# Designing a minibinder against a Vibrionaceae putative acetyltransferase

Target sequence: MFLSGTGIVYAIVLKETMEVIGTVSFPKIENGEGLLGYWLGVPYWGNGYATEASSLLISYMKEHRGLTQLQVTHLADNARSRSVINKLGVTYKGNQINHLQGKEREVCVYISTL

Starting binder, 84 residues: MKKYSGDYPLIIESPDVYHYLVRGFEPEEAKKYYEKNKDEFGKEGKEIQKRLVKLFKENPPEESSYSEEEIKERLKIIEKILNN

Structure prediction before any mutation:
């Protein structure tokens, strides 16, 4: 996958301390459809940070970059990512098998029309 | 650098450490992209990158296109760039 000029990445930062705690991104945007990615360091889990940061970026992309459809996935056994993703108001589409880290891994796929 | 803020936290535009480390960037294309854009963010952006690299080392992502060994190799490349 090639990301030059079509993707956007933001660092997630705590206002009070300016601590960098993770990233949120759209690595690929094609025909108004974007795949959301996020990653948060373990010490910062459980505070709603990933959901809020993702919502900020989605809103920005909808208002300013022509985003009309959102896709996001998580590993099928990843309850934490499922919890974050469900709070984004997306619709479960189904599962698929992805090739990750040299293995076939099952992922859950969600979409939303914006 | 663009910054956006909600109730908590804020997001700050950043060079693409995550996708270089864990997603399907070809190594040479990813290196060129990172080298080309690293100075665009100035001193503050470079500091953000150093903190992201530290966080990645302490909290390796579970969902990656690359093996752990490939991620380690890519971290070394980024660290050399950031420490120059």
């Amino acid at each position: 996958m090639f990301l030059s000029g079509t993707g956007i990445v933001y660092a997630i930062v705590l206002k009070e301390t300016m601590e960098v705690i993770g990233t949120v991104s759209f690595p690929k945007i094609e025909n108004g459809e974007g795949l959301l990615g996020y990653w948060l360091g373990v010490p910062y889990w459980g505070n709603g940070y990933a959901t809020e940061a993702s919502s900020l970026l989605i809103s920005y992309m909808k208002e300013h970059r022509g985003l009309t459809q959102l896709q996001v996935t998580h590993l099928a056994d990843n309850a934490r990512s499922r919890s974050v993703i469900n709070k984004l108001g997306v619709t479960y589409k189904g599962n698929q098998i992805n090739h990750l880290q040299g293995k076939e891994r099952e992922v859950c796929v969600y979409i939303s029309t914006l | 650098m663009k910054k956006y803020s909600g109730d908590y936290p804020l997001i700050i535009e950043s060079p693409d450490v995550y996708h270089y480390l864990v997603r399907g960037f070809e190594p040479e294309e990813a290196k060129k992209y990172y080298e080309k854009n690293k100075d665009e963010f100035g001193k503050e952006g470079k500091e953000i990158q150093k903190r992201l690299v530290k966080l990645f080392k302490e909290n390796p992502p579970e969902e990656s296109s690359y093996s752990e060994e490939e991620i380690k190799e890519r971290l070394k490349i980024i660290e050399k760039i950031l420490n120059n």

The site on the acetyltransferase included a strand, V9 to V13, that paired with the binder's second strand. The target's helical residues Y49 to Y60 met the binder's N-terminal segment, its V20, T23 and W39 met the binder's third helix, and its L75 and Q101 met the loop after that helix.

All structures and outcomes here came from computer prediction, not from laboratory measurement. Each variant was compared with the parent sequence, the best design up to that point, and its mutations were kept only if it ranked higher.

## The binder's helices

The first variant combined Y to L at position 18 with F to M at position 56. It ranked higher and became the parent sequence. In the first helix, residue 18 left the target's W39 and only grazed T23, while M56 in the third helix still lay against W39. A flexible methionine may have fitted that ring better, though neither mutation was tested alone.

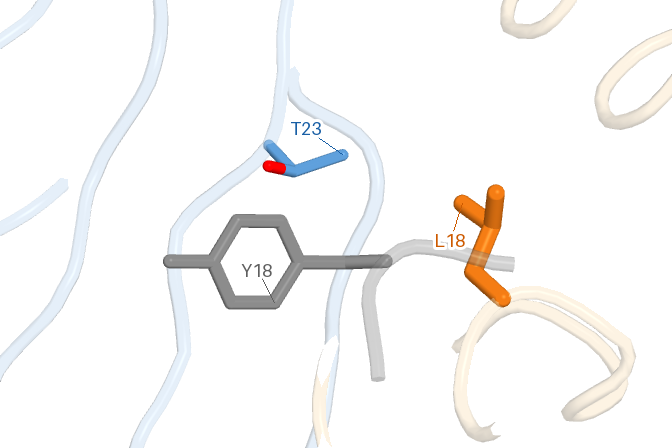
Y to L at position 18 near target T23, with the old binder overlaid on the new pose (old side chain gray, new orange, target blue). The close-ups each come from a single predicted structure, whose polar contacts are dashed; some don't hold up in repeat predictions, and the text doesn't count them.

S to T at position 14 with L to V at position 52 was predicted to be advantageous, and both were kept. Loop residue 14 went from glancing contacts to a backbone hydrogen bond with the target's V9 and packing against A11. In the third helix, V52 retained the target's V20 and T23 but gave up G22. Threonine's strand-favoring shape may have helped extend the pairing.

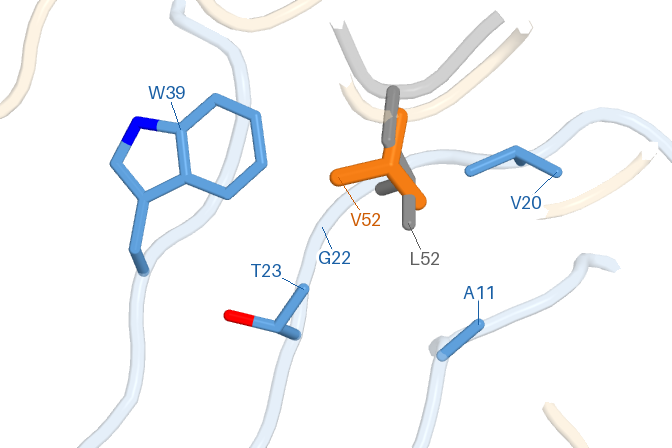
L to V at position 52, with target V20, G22, T23 and W39.

## The N-terminal strands and nearby loops

Four mutations together ranked lower: K to Y at position 2, Y to F at position 4, E to Q at position 13 and E to K at position 62. Strand residues F4 and Q13 preserved their predecessors' packing on the target's Y10. However, the binder's Y2 lacked lysine's hydrogen bond to target Y60, and loop residue 62 lost its backbone bond to target Q101. Either loss could have contributed.

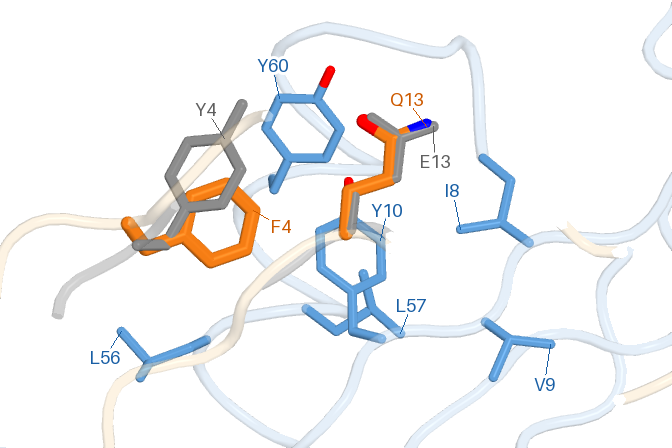
Y to F at position 4 and E to Q at position 13, with target Y10 and Y60.

The combination of Y to M at position 8, L to R at position 55, S to A at position 65 and Y to H at position 66 was predicted to be severely damaging. The three loop positions kept their contacts. In the third helix, leucine had rested on the target's I21, W39, G41 and Y44; arginine retained only W39 among these, turning toward V20 and a salt bridge with E19. Lost nonpolar packing was the likeliest explanation.

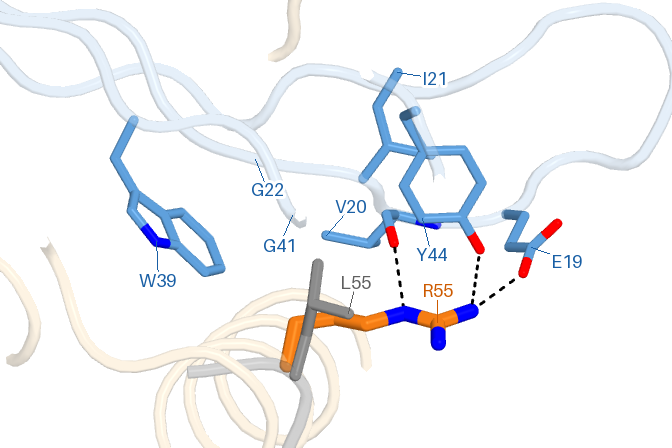
L to R at position 55, with target E19, V20, I21 and W39.

P to V at position 9, on its own, ranked higher and was carried forward. At the start of the second strand, proline had touched only the target's E52. Valine also reached the target's I12, Y49 and A53 and made a backbone hydrogen bond to E52. It probably benefited from both a strand-friendly hydrophobic side chain and the backbone NH that proline lacks.

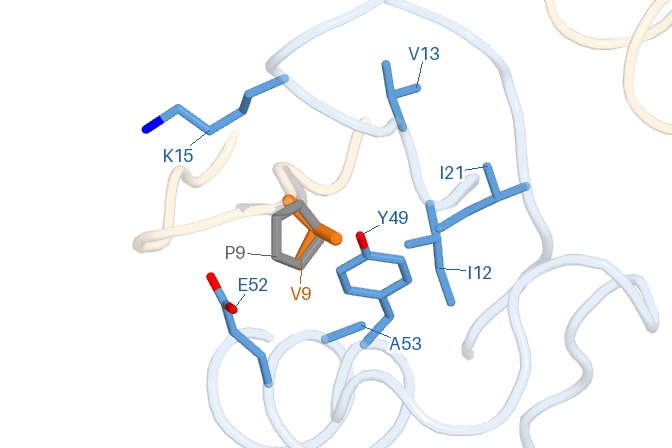
P to V at position 9, with target I12, Y49, E52 and A53.

Y to G at position 8 with L to E at position 10 was predicted to be tolerated, leaving the parent sequence in place. Glycine lost the packing against the target's Y49, and glutamate lost that against V13. Both kept their backbone hydrogen bonds, to target K15 and E52 from position 8 and to V13 from position 10, suggesting that the main chain mattered most here.

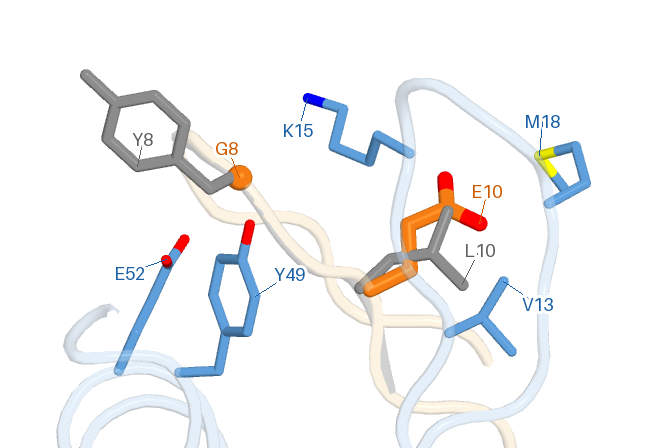
Y to G at position 8 and L to E at position 10, with target V13, K15, Y49 and E52.

The ranking hardly moved with Y to K at position 8 alone. Lysine reproduced tyrosine's backbone bonds to the target's K15 and E52 and its packing on Y49, so this loop position did not appear to need an aromatic ring.

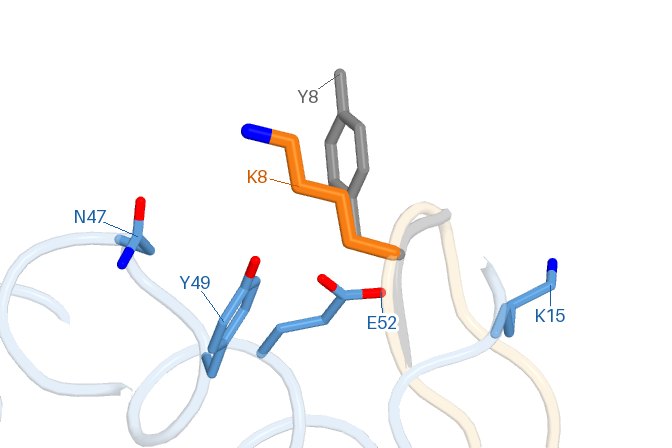
Y to K at position 8, with target K15, Y49 and E52.

A variant with Y to V at position 8 and S to D at position 67 ranked lower. Valine packed against the target's I12, Y49 and E52 but lost the backbone bonds that glycine and lysine had preserved. Loop residue D67 made fuller contact with target Q101. Valine's branching may have disfavored the loop shape needed for those bonds, although its effect was not isolated.

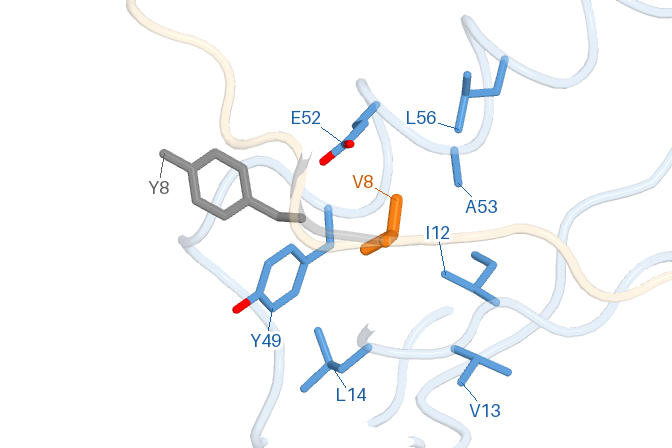
Y to V at position 8, with target I12, Y49 and E52.

Y to V at position 8, I to Y at position 11, E to W at position 62 and S to G at position 65 together ranked far lower. The pose shifted. In the second strand, I11 had nestled among the target's Y10, I12, A53, L56 and L57; tyrosine, perhaps too large for that space, met A11 and V13 instead. The binder's V8 again lacked its backbone bonds, W62 traded a hydrogen bond to target N78 for packing, and G65 lost the backbone bond to target Q101.

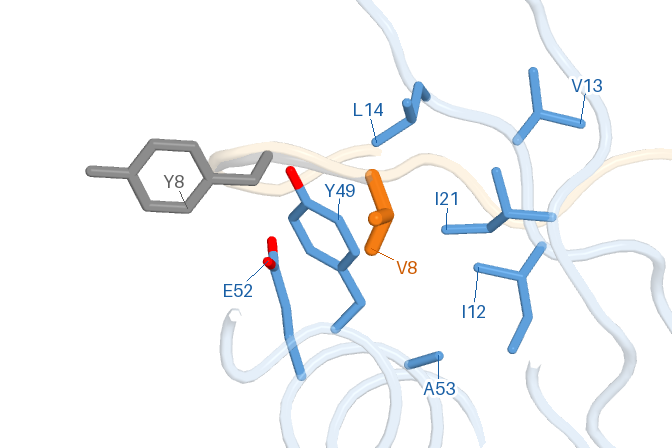
Y to V at position 8, with target I12, Y49, E52 and A53.

## The helices and the loop toward Q101

I to F at position 48 with N to S at position 59 was predicted to be damaging. In the third helix, phenylalanine pressed on the target's V20, which isoleucine had only brushed. Just past the helix, serine kept asparagine's hydrogen bonds to target W39 and V42 and added packing on V42. These contacts did not explain the decline.

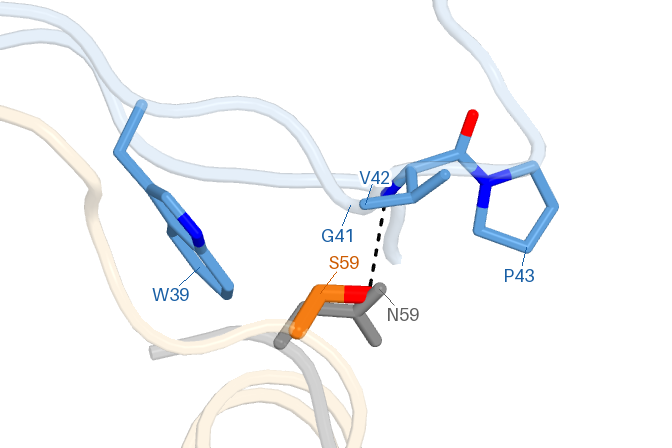
N to S at position 59, with target W39, G41 and V42.

The next variant carried L to D at position 18, H to Q at position 19, E to N at position 63 and Y to N at position 66, and it ranked much lower. No reliable binding arrangement emerged. In the parent sequence, residues 18, 19 and 66 had barely met the target, whereas loop residue E63 had packed on its H74 and L75 and hydrogen-bonded to L75 and N78. Shortening that side chain, or putting a charge in place of L18 in the first helix, might have been responsible.

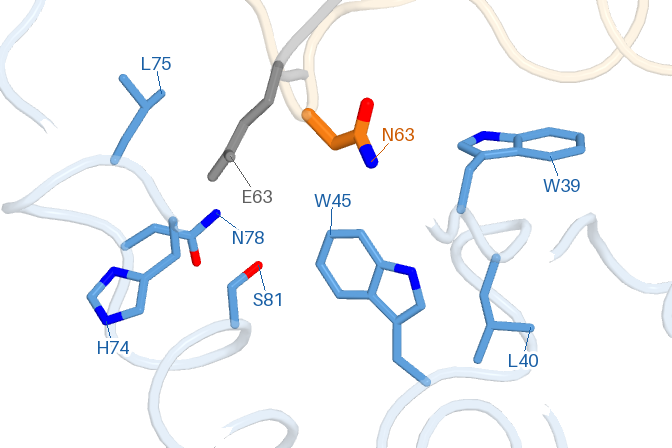
E to N at position 63, overlaid on the parent's pose, with target H74, L75 and N78.

## The strands facing Y10 and K15

Y to H at position 4, S to E at position 5, L to I at position 10 and F to Y at position 25 were together predicted to be tolerated. In the first strand, H4 retained the target's Y10 and Y60 and added a hydrogen bond to Y10, while E5 replaced a hydrogen bond to target K15 with a salt bridge. The binder's I10 stayed paired with target V13 but shifted its packing toward M18, and the previously unengaged loop position 25 reached target L3. The new contacts brought no net gain.

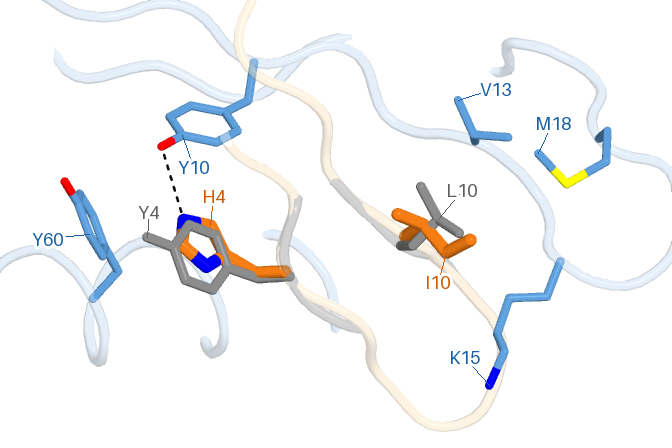
Y to H at position 4 and L to I at position 10, with target Y10, V13, M18 and Y60.

Pairing G to Q at position 6 with V to L at position 9 lowered the ranking. Both kept their contacts, with loop residue Q6 adding the target's L56 and L9 adding the target's L14. However, the binder's L10 stopped packing on target V13 and K15, so the extra bulk may have disturbed the neighboring strand.

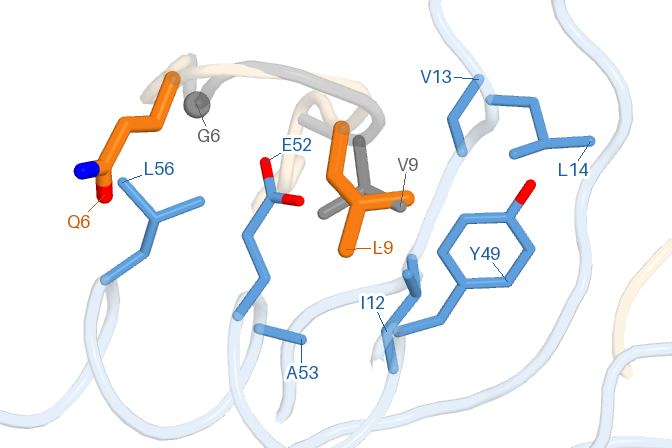
G to Q at position 6 and V to L at position 9, with target L14, E52 and L56.

Y to L at position 4 with M to V at position 56 was predicted to be highly damaging. The binder could no longer be placed with confidence. Its Y4 had lain against the target's Y10 and Y60, and its M56 against W39. Smaller, branched side chains may have covered these aromatic surfaces poorly, though the two effects could not be separated.

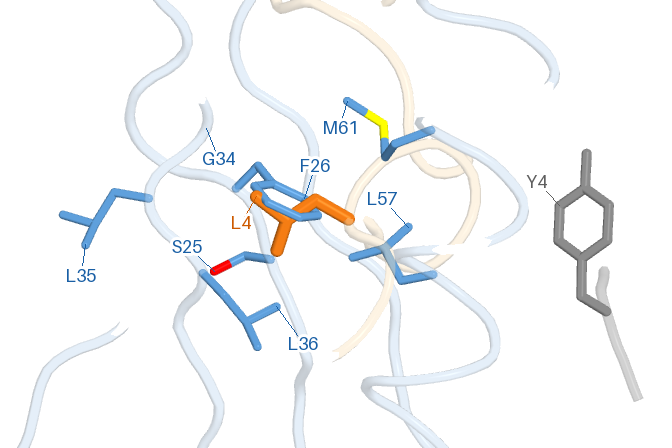
Y to L at position 4, overlaid on the parent's pose, with target F26, L35, L57 and M61.

## The loops and the first helix

D to G at position 16, R to S at position 51, S to P at position 65 and S to N at position 67 jointly ranked higher, giving a new parent sequence. Their own contacts changed little: loop residue 16 remained unengaged, S51 in the third helix still touched target V20, P65 kept the backbone bond to target Q101, and N67 only skimmed it. The binder's E62 and S64 gained backbone bonds to Q101, so proline may have steadied this loop, but no variant isolated it.

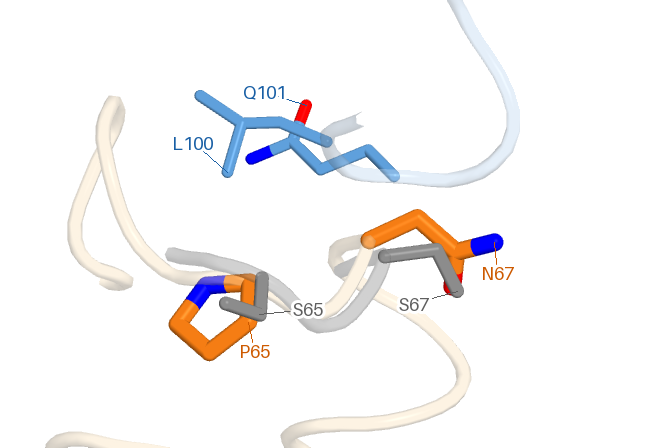
S to P at position 65 and S to N at position 67, with target L100 and Q101.

The ranking stayed about level with G to S at position 6, Y to K at position 8, F to I at position 25 and N to Y at position 59, all in loops. Serine added contacts with the target's E52 and L56, lysine kept the backbone bonds but lost packing on E52, and residue 25 stayed clear of the target. Tyrosine gained packing on target V42 and P43 but lost the hydrogen bond to V42. Gains and losses may have offset one another.

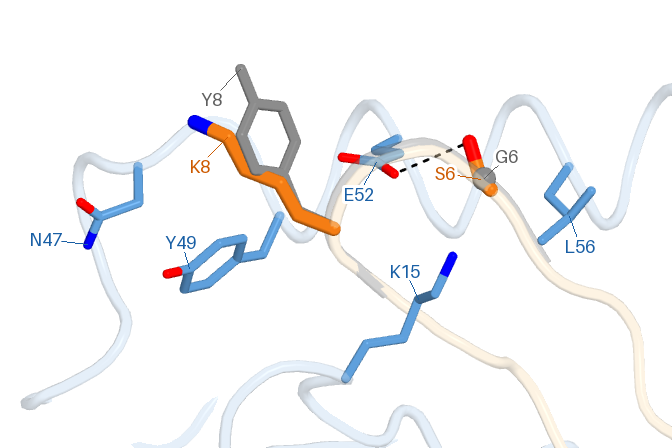
G to S at position 6 and Y to K at position 8, with target K15, Y49, E52 and L56.

H to F at position 19 with N to S at position 67 ranked far lower. Residue 67 still only grazed target Q101. In the first helix, histidine had hydrogen-bonded to the target's G7 backbone and packed on G7 and V9. Phenylalanine, unable to make that bond, lay instead among the target's Y10, V24, A53, L56 and L57. This overlapped the site the binder's I11 had used, suggesting a rearranged interface.

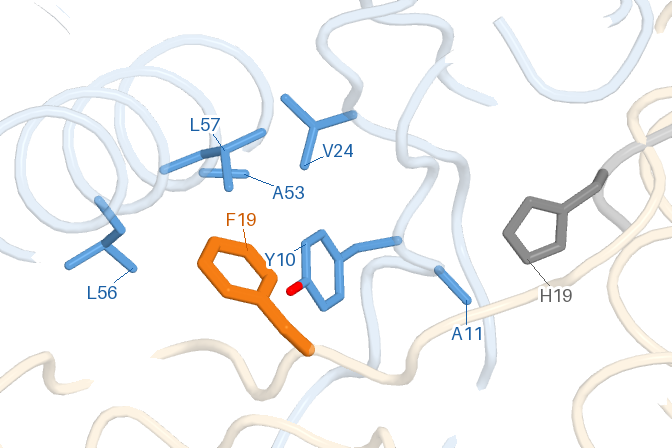
H to F at position 19, with the old binder overlaid on the new pose, and target Y10, V24, A53, L56 and L57.

## What the target wants

The best design overall carried L18, M56, T14, V52, V9, G16, S51, P65 and N67. It ranked far higher than the start and had a confidently predicted interface.

Final sequence: MKKYSGDYVLIIETPGVLHYLVRGFEPEEAKKYYEKNKDEFGKEGKEIQKSVVKLMKENPPEESPYNEEEIKERLKIIEKILNN

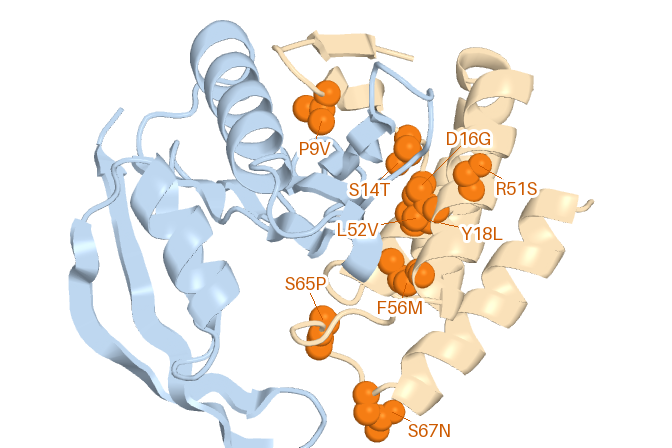
The final complex, with the target pale blue, the binder pale orange and side chains changed from the start as orange spheres.

The predictions favored a binder that paired its backbone with the target's V9 to K15 segment and placed compact hydrophobic side chains beside it. Valine at binder position 9 had the clearest support, and I11 occupied the patch around target L56 and L57. Position 8 accepted tyrosine, lysine or glycine with its backbone bonds intact, and position 10 was also permissive.

Evidence elsewhere came from combined mutations. It favored a ring at binder position 4 against target Y10 and Y60, histidine at 19 near target G7, and L55 and M56 against target W39. The following loop fared best with E63 meeting target L75 and N78, and P65 bonded to target Q101 through the backbone.

The predictions argued for avoiding valine at binder position 8, extra bulk at 9 or 11, phenylalanine at 19, arginine at 55, and leucine at 4 combined with valine at 56. Added contacts did not reliably improve the ranking, particularly when they displaced backbone hydrogen bonds or existing hydrophobic packing.